The target was the single-stranded DNA-binding protein from Gammaproteobacteria.

Target sequence: MSRGMNEVRIVGNVGNDPEIKTLDGGQKLVNFSVATSDSWLDKETNERKEVTEWHRITLFGKSAEIAEKYVKKGTLVLIEGQLKTRKYNDNGTERYALGISVPPQGFQILSGGRKAEQSEPPQQS

Starting nanobody, numbered sequentially along the chain: QVQLVESGGGVVQTGDSLMLSCTVSGHTSSIVWNGWFRQTPRKQREFVAAIGSRHDITIYGNSVKGRFTVSRDNAKNMVYLRMNSLKPEDTAVYFCAVRLTRFYLVEDPEQYNYWGQGTQVTVSS

Folding the sequences together gives this model.
């Protein structure tokens, strides 16, 4: 039985260099934000309007390793994942944050990242 | 596993337009990106454009942005490169290529798994 659908696809620019965290148990994750923008003409005011939406991205595993090495502020990325609300405690108050949880196949660097670090030419045979 | 055949190359004058085609056959279900590259005798292979296999997100090299358009026709298994406002500097052998991996930069030729034989484009003054 289907239990509904939760899918997000965005293309946008990274707003900050990736933040790396290591959790208890050694799991590594990477966080960064991605901007998308819409623009339109508001007929009531005859003004051009623009809205920028910031999306919180969390990567794990191989995707996190790749992002740590190659993603920087401004990098264009494709994100395919799921909306995920998490609870956290802020000075005794429960808060909620919306993010996108990204499976291994849902992360791609499109342009503007660091190039693959090239090793020096092989010096051993 | 994947075969690529370019066509549509030729000799044109500065300012002309030309459309290249790439026929993609074989085990195409694993393709993540379809790319176009070009090479002159004196230079490394240069990234021109790419289009995603599951979506129509496109990426362009800086030297062709605004002049070239990459597109795809899934029904015909064809990838196209429309080249407008051609310059003598666009003279090169043009290759289509496919990559099967999601990581690293889309513009990195070393990440592309299968390549066509190339088609010559010559732009006269």
């Amino acid at each position: 039985m289907s239990r509904g659908m939760n899918e997000v696809r965005i293309v946008g620019n990274v707003g900050n260099d990736p933040e790396i965290k290591t959790l208890d148990g050694g799991q590594k994750l990477v966080n960064f934000s991605v901007a998308t923008s819409d623009s339109w003409l508001d007929k009531e005011t005859n003004e051009r309007k623009e809205v920028t939406e910031w999306h919180r991205i969390t990567l794990f595993g191989k995707s996190a390793e790749i992002a740590e090495k190659y993603v920087k502020k401004g990098t264009l990325v494709l994100i395919e994942g799921q909306l995920k609300t998490r609870k956290y405690n802020d000075n005794g108050t429960e808060r909620y944050a919306l993010g996108i949880s990204v499976p291994p196949q849902g992360f791609q660097i499109l342009s503007g990242g660091r190039k693959a670090e090239q090793s020096e030419p092989p010096q051993q045979s | 596993q994947v075969q690529l055949v370019e066509s549509g190359g030729g000799v044109v004058q500065t300012g002309d337009s030309l459309m290249l085609s790439c026929t993609v056959s074989g085990h195409t279900s694993s393709i993540v990106w379809n790319g176009w590259f070009r090479q002159t005798p004196r230079k490394q292979r240069e990234f021109v454009a790419a289009i995603g296999s599951r979506h129509d997100i496109t990426i362009y090299g800086n030297s062709v942005k605004g002049r070239f358009t990459v597109s795809r026709d899934n029904a015909k298994n064809m990838v196209y490169l429309r080249m407008n406002s051609l310059k003598p500097e666009d003279t090169a052998v043009y290759f289509c290529a496919v990559r099967l991996t999601r990581f690293y930069l889309v513009e990195d030729p070393e990440q592309y798994n299968y390549w066509g034989q190339g088609t010559q484009v010559t732009v006269s003054s």

All structures and effects on binding below were computed, not measured, and reflect how a structure prediction model judged each interface.

## Round 1: R102K/Y104D

R102K/Y104D, in the binder's CDR3, was predicted to bind worse than the starting design, which served as the first reference. The edits kept one positive charge and replaced an aromatic ring with a short acid. Neither design docked in a reliable orientation, so contacts could not explain the difference.

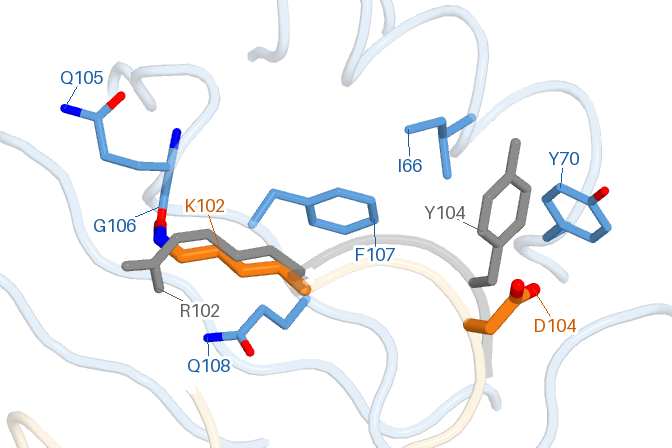
R102K/Y104D near target Ile66, Tyr70 and Gln108, with old side chains gray, new ones orange and target residues blue. Each close-up shows one of several predicted models, with close polar atoms joined by dashes; a bond that most other predictions lack is treated as absent in the text.

## Round 2: F103L/L105W

F103L/L105W was predicted to be tolerated, with little change from the reference. The pair removed an aromatic ring at one CDR3 position and added a larger one nearby. The binder's placement remained uncertain, and the edits were not kept.

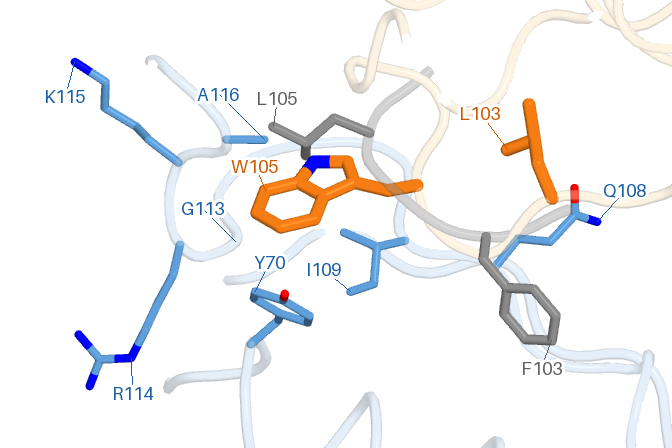
F103L/L105W with target Tyr70, Gln108 and Ile109.

## Round 3: F103L

F103L alone left predicted affinity about the same. Leucine preserved the hydrophobic character of the binder's Phe103, but without a defined interface this said little about the value of the ring. Phenylalanine stayed.

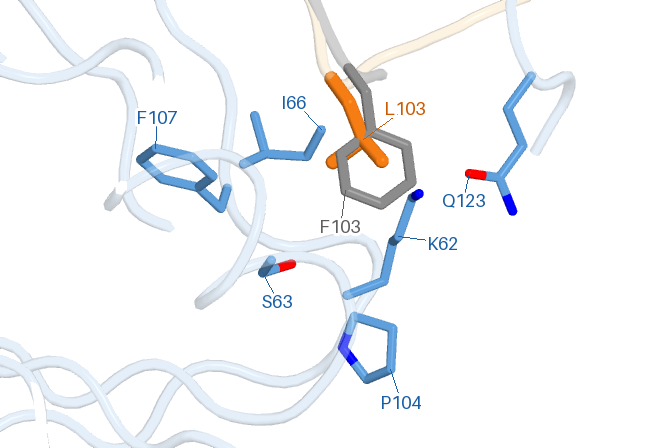
F103L with target Lys62, Ser63, Ile66 and Phe107.

## Round 4: Y104K

The calculation neither favored nor disfavored Y104K. A flexible, positive side chain in place of the binder's Tyr104 still gave no dependable docking, and the starting design remained the reference.

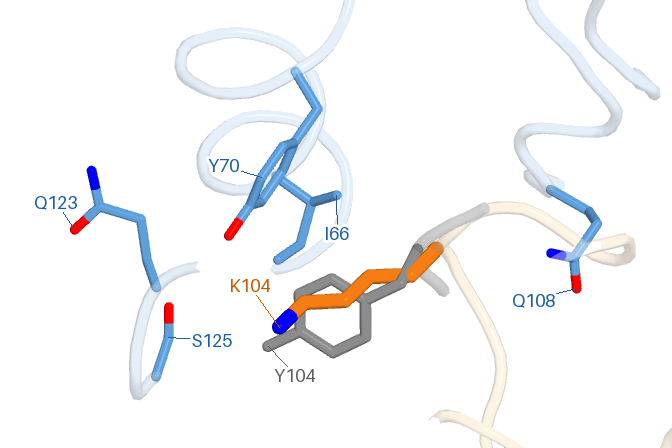
Y104K with target Ile66, Tyr70 and Gln108.

## Round 5: Q111R

Q111R, later in CDR3, was predicted to improve binding greatly and became the reference. The binder now settled into a defined position, with CDR3 along the target strand that includes Gln108 to Ser111, and CDR2 against target Val11, Leu78 and Leu110.

The binder's Arg111 itself made no persistent contact with the target. Its longer, positive side chain may have influenced the conformation of CDR3, but the contacts did not reveal the cause.

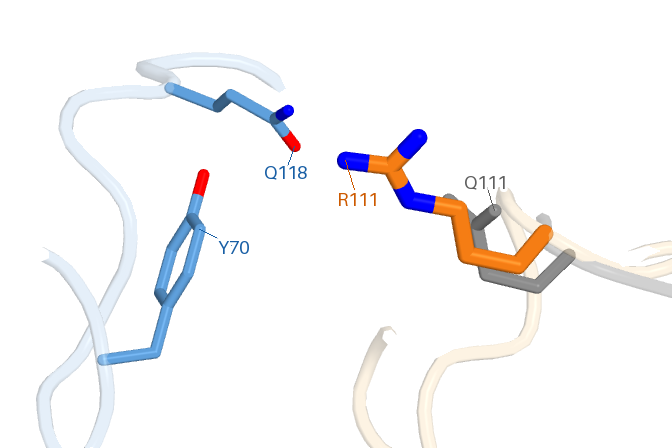
Q111R with target Tyr70 and Gln118.

## Round 6: R102T

R102T was predicted to be damaging. The binder's Arg102 had rested against target Gln105, whereas threonine only grazed Gln105, Phe107 and Gln108. The backbone of neighboring binder Phe103 also lost its hydrogen bond to target Gln108.

New contacts from binder His55 and Ile57 to target Arg9 did not compensate. Threonine probably lacked the reach to engage this part of the target as arginine had, and the edit was dropped.

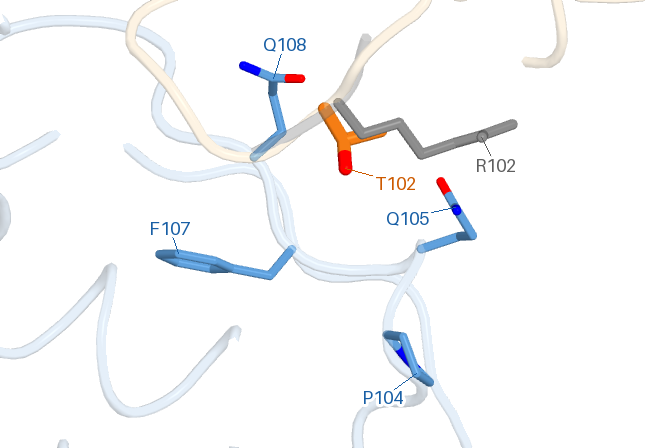
R102T with target Pro104, Gln105, Phe107 and Gln108.

## Round 7: W33D/H55L

Predicted affinity was far lower with W33D/H55L, which was rejected. In the reference, Trp33 of CDR1 hydrogen-bonded to target Gln108 and lay against Leu110, while His55 of CDR2 touched target Leu78. The variant had no reliable binding position. An acid beside a leucine-rich surface may have been costly to shield from water, although the two edits could not be separated.

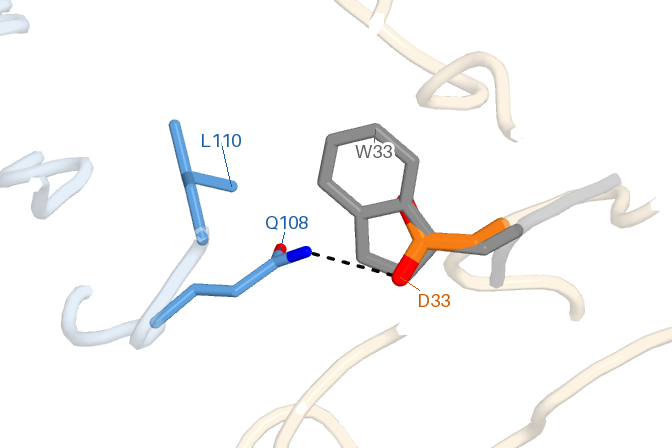
The W33D edit with target Gln108 and Leu110.

## Round 8: I57W/I59M/R102D/Y104S

I57W/I59M/R102D/Y104S was strongly disfavored by the calculation and was not kept. In CDR2, Ile57 had contacted target Val11 and Leu78, and Ile59 had contacted target Leu110. In CDR3, Arg102 had met target Gln105, and Tyr104 had covered Ile66 and Tyr70 on a target helix.

The variant no longer docked convincingly. Added bulk at the hydrophobic patch, a reversed charge and a missing aromatic ring were all plausible causes.

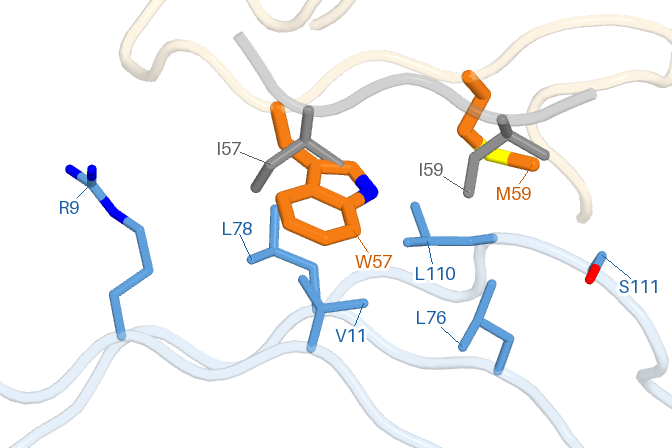
The I57W/I59M edits with target Val11, Leu76, Leu78 and Leu110.

## Round 9: I59N/R102N/Y104N/E107H

I59N/R102N/Y104N/E107H was predicted to bind much worse, so the reference stood. Small, polar asparagines replaced the binder residues that had met target Leu110, Gln105 and the Ile66/Tyr70 pair. Histidine replaced binder Glu107, which had hydrogen-bonded to target Ser111. No stable arrangement emerged, perhaps because asparagine covers nonpolar surface poorly, but no single edit could be blamed.

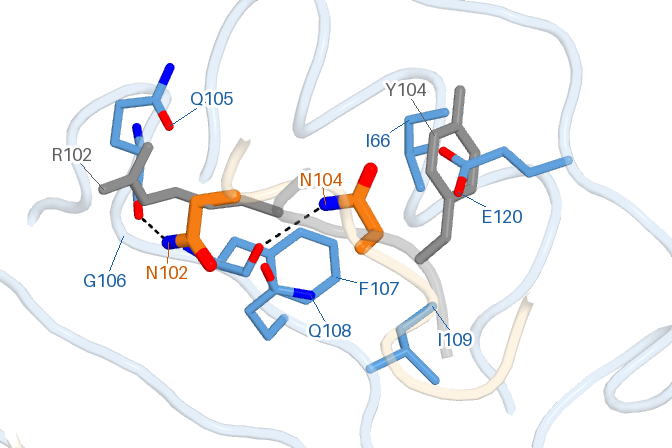
The R102N/Y104N edits with target Ile66, Gln105, Phe107 and Gln108.

## Round 10: I59D/R102E/Y104M/L105W

I59D/R102E/Y104M/L105W was predicted to impair binding severely and was discarded. It put acids at the binder positions facing target Leu110 and Gln105 and removed the ring beside target Tyr70. It also enlarged binder Leu105, which had fitted against target Ile109 and Ser111. The complex became ill-defined, possibly through a combination of misplaced charge and crowding along the target strand.

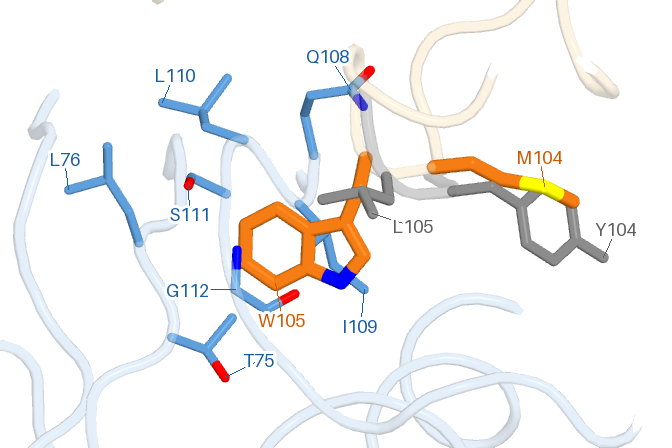
Y104M/L105W, with the variant laid onto the earlier design's pose, near target Gln108, Ile109, Leu110 and Ser111.

## Round 11: W33M

W33M lowered predicted affinity and was not adopted. Methionine only brushed target Gln108, giving up the hydrogen bond of Trp33 and its contact with target Leu110.

The binder shifted. Its Arg102 gained contact with target Gln108 and a backbone hydrogen bond with Ile109, and its Leu105 reached target Gly113. However, the backbones of binder Phe103 and Tyr104 lost their hydrogen bonds to target Gln108, and Phe103 lost its pairing with Ile109. The penalty may therefore have come from the disturbance of CDR3 as much as from the missing ring.

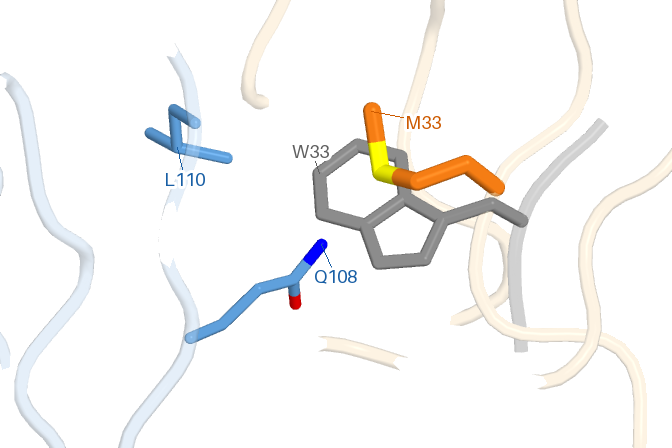
W33M with target Gln108 and Leu110.

## Round 12: H55L/L105A

H55L/L105A was predicted to be advantageous and became the reference. Binder Leu55 lay against target Arg9, whereas histidine had touched Leu78. Binder Ala105 made only light contact with target Ile109, Leu110 and Gly112, yet its neighbors gained hydrogen bonds: Val106 paired its backbone with that of target Leu110, and Glu107 bonded to the backbone of target Gly112.

The smaller side chain may have let CDR3 lie closer to the strand, although neither edit was tested alone. The gain came despite binder Ile57 losing contact with target Val11 and binder Arg54 approaching the similarly charged target Arg9. Because H55L was also present in round 7, W33D now looked the likelier cause of that loss.

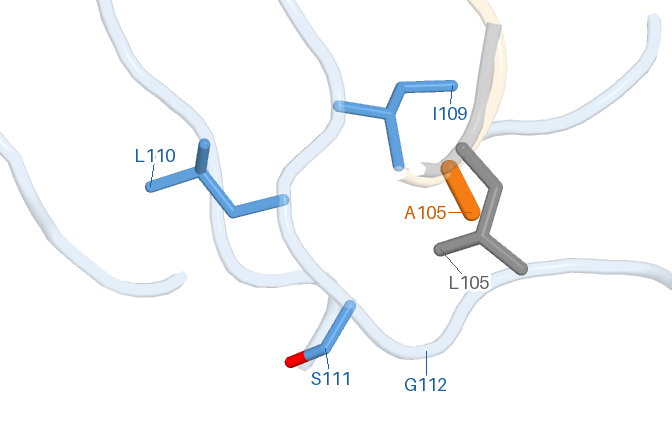
The L105A edit with target Ile109, Leu110, Ser111 and Gly112.

## Round 13: R111K

R111K was predicted to be tolerated, with no clear gain, and arginine was retained. The binder's Arg111 had only skimmed target Tyr70, and lysine had no lasting target contact. Together with round 5, this suggested that a long, positive side chain mattered more here than any specific contact.

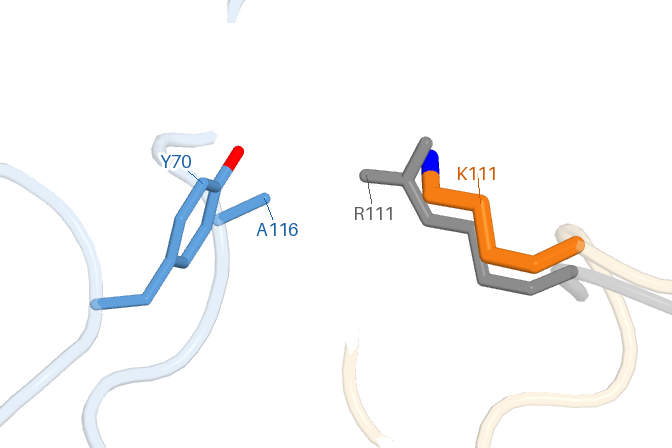
R111K with target Tyr70 and Ala116.

## Round 14: R54K/F103Q/A105W/V106Y

The calculation heavily disfavored R54K/F103Q/A105W/V106Y, and the reference was unchanged. Binder Arg54 had formed a salt bridge with target Glu80. Binder Phe103 had nestled among target Lys62, Ser63, Ile66 and Pro104, while binder Val106 had made backbone hydrogen bonds with target Ile109 and Leu110.

The variant could not be placed with confidence. Lysine conserved the charge at position 54, so the likelier causes were the polar replacement for Phe103 and the large rings at 105 and 106, where CDR3 ran close to the strand.

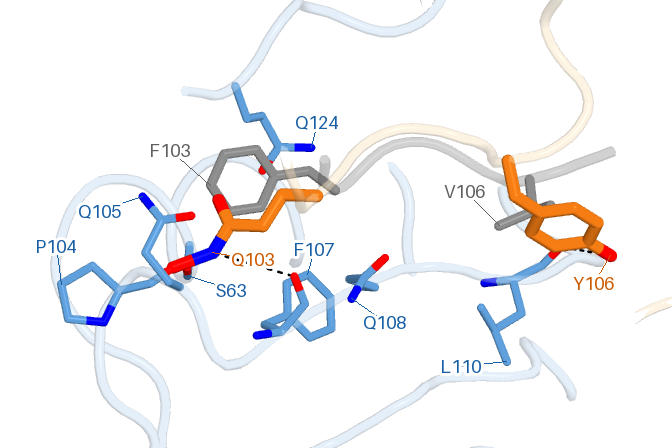
The F103Q/V106Y edits with target Ser63, Pro104, Phe107, Gln108 and Leu110.

## Round 15: W33Q

With W33Q, predicted affinity was essentially unchanged, and the edit was not carried forward. Glutamine lost the hydrogen bond from Trp33 to target Gln108 and only lightly touched Gln108 and Leu110.

As the binder shifted, its Ile57 regained target Val11 and its Ile59 reached target Leu76 and Ser111. Binder Phe103 meanwhile lost target Ser63 and Pro104, along with its backbone hydrogen bond to Gln108. These changes apparently balanced, suggesting that tryptophan was dispensable in this reference.

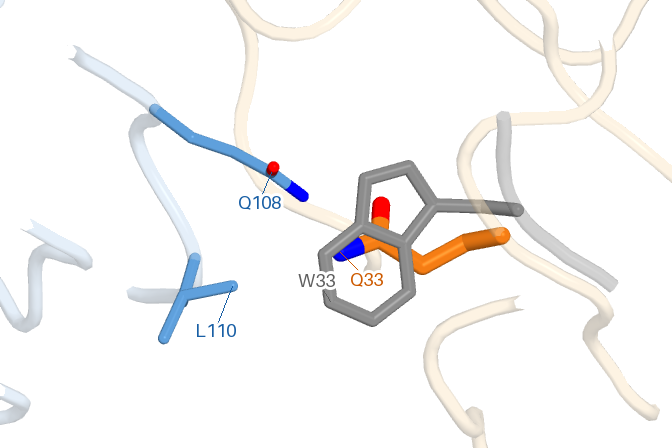
W33Q with target Gln108 and Leu110.

## Round 16: W33S/R54K/L55Y/R99K

W33S/R54K/L55Y/R99K was predicted to bind better and became the reference. Binder Tyr55 kept the contact that leucine had made with target Arg9, extended to Leu78 and Glu80, and hydrogen-bonded to Glu80. A ring carrying a hydroxyl suited this mixture of nonpolar and charged residues. Binder Lys54 preserved the salt bridge with target Glu80 without arginine's close approach to target Arg9.

Binder Ser33 only grazed target Gln108, and binder Lys99 lost the faint contact that arginine had made there. Much as in round 15, binder Ile59 gained target Leu76 and Ser111, while binder Phe103 lost Ser63, Pro104 and its hydrogen bond to Gln108. Binder Arg102 added a hydrogen bond to the backbone of target Pro104. The CDR2 changes offered a plausible explanation for the gain, but no edit was isolated.

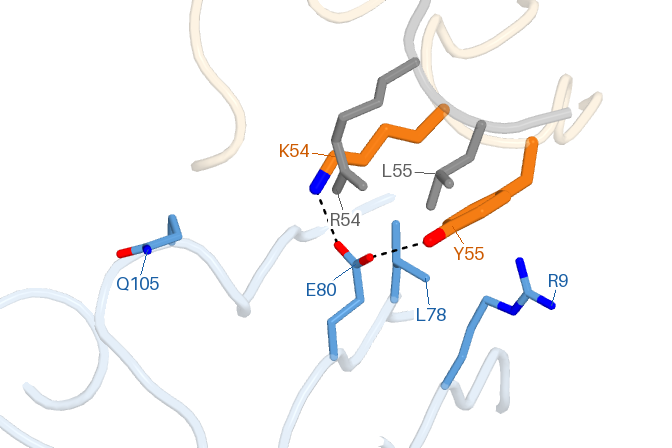
The R54K/L55Y edits with target Arg9, Leu78 and Glu80.

## Round 17: R102L

R102L was predicted to impair binding and was rejected. Leucine retained contact with target Gln108 and the backbone pairing with Ile109. It lost the contact with target Gln105 and the hydrogen bonds that the binder's Arg102 had donated to the backbone of target Pro104 and Phe107. As with threonine in round 6, the replacement probably lacked arginine's combination of length and hydrogen-bond donors.

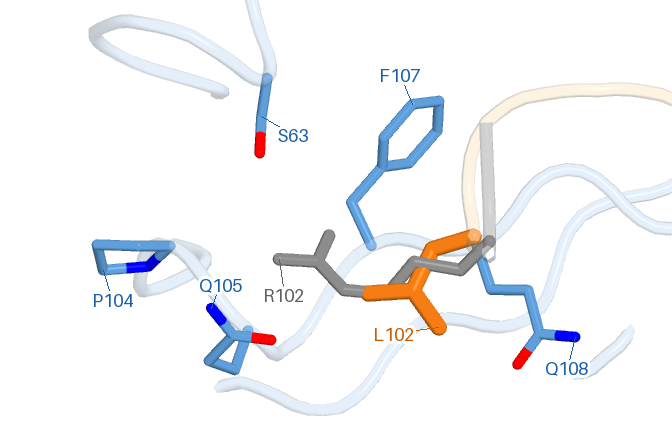
R102L with target Pro104, Gln105, Phe107 and Gln108.

## What the predictions favored

The best design was the reference from round 16, which differed from the start by W33S/R54K/H55Y/R99K/L105A/Q111R. It had a confidently modelled interface and far higher predicted affinity.

Final sequence: QVQLVESGGGVVQTGDSLMLSCTVSGHTSSIVSNGWFRQTPRKQREFVAAIGSKYDITIYGNSVKGRFTVSRDNAKNMVYLRMNSLKPEDTAVYFCAVKLTRFYAVEDPERYNYWGQGTQVTVSS

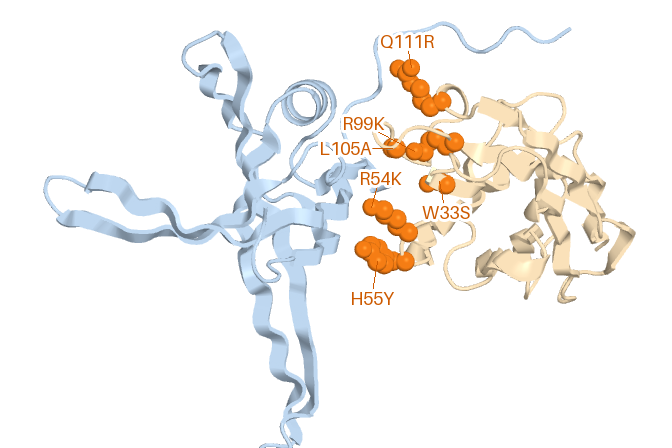
The whole final complex, with the target pale blue, the binder pale orange and side chains that differ from the start as orange spheres.

The predictions favored a CDR3 running along the target strand, with backbone hydrogen bonds from binder Arg102 to target Ile109 and from binder Val106 to target Leu110. Arginine was preferred at binder position 102, where it also reached the backbone of target Pro104 and Phe107. The binder's aromatic Phe103 and Tyr104 covered target Lys62, Ile66, Phe107 and Tyr70. A small residue at 105 accompanied better strand pairing, and binder Glu107 and Glu110 supplied hydrogen bonds to target Ser111, Gly112 and Ser119. Arginine or lysine was favored at binder position 111, despite making little direct contact.

In CDR2, the favored design placed a positive Lys54 and a hydrogen-bonding Tyr55 at target Glu80, with hydrophobic Ile57 and Ile59 over target Leu76, Leu78 and Leu110. Position 33 in CDR1 could be neutral and polar in the later designs, although methionine was disfavored earlier.

The clearest thing to avoid was replacing binder Arg102 with a shorter, uncharged residue. On the weaker evidence of combined edits, the predictions also argued against acids at binder positions 33, 59 and 102, small or polar replacements for the rings at 103 and 104, and bulky aromatics at 57, 105 and 106.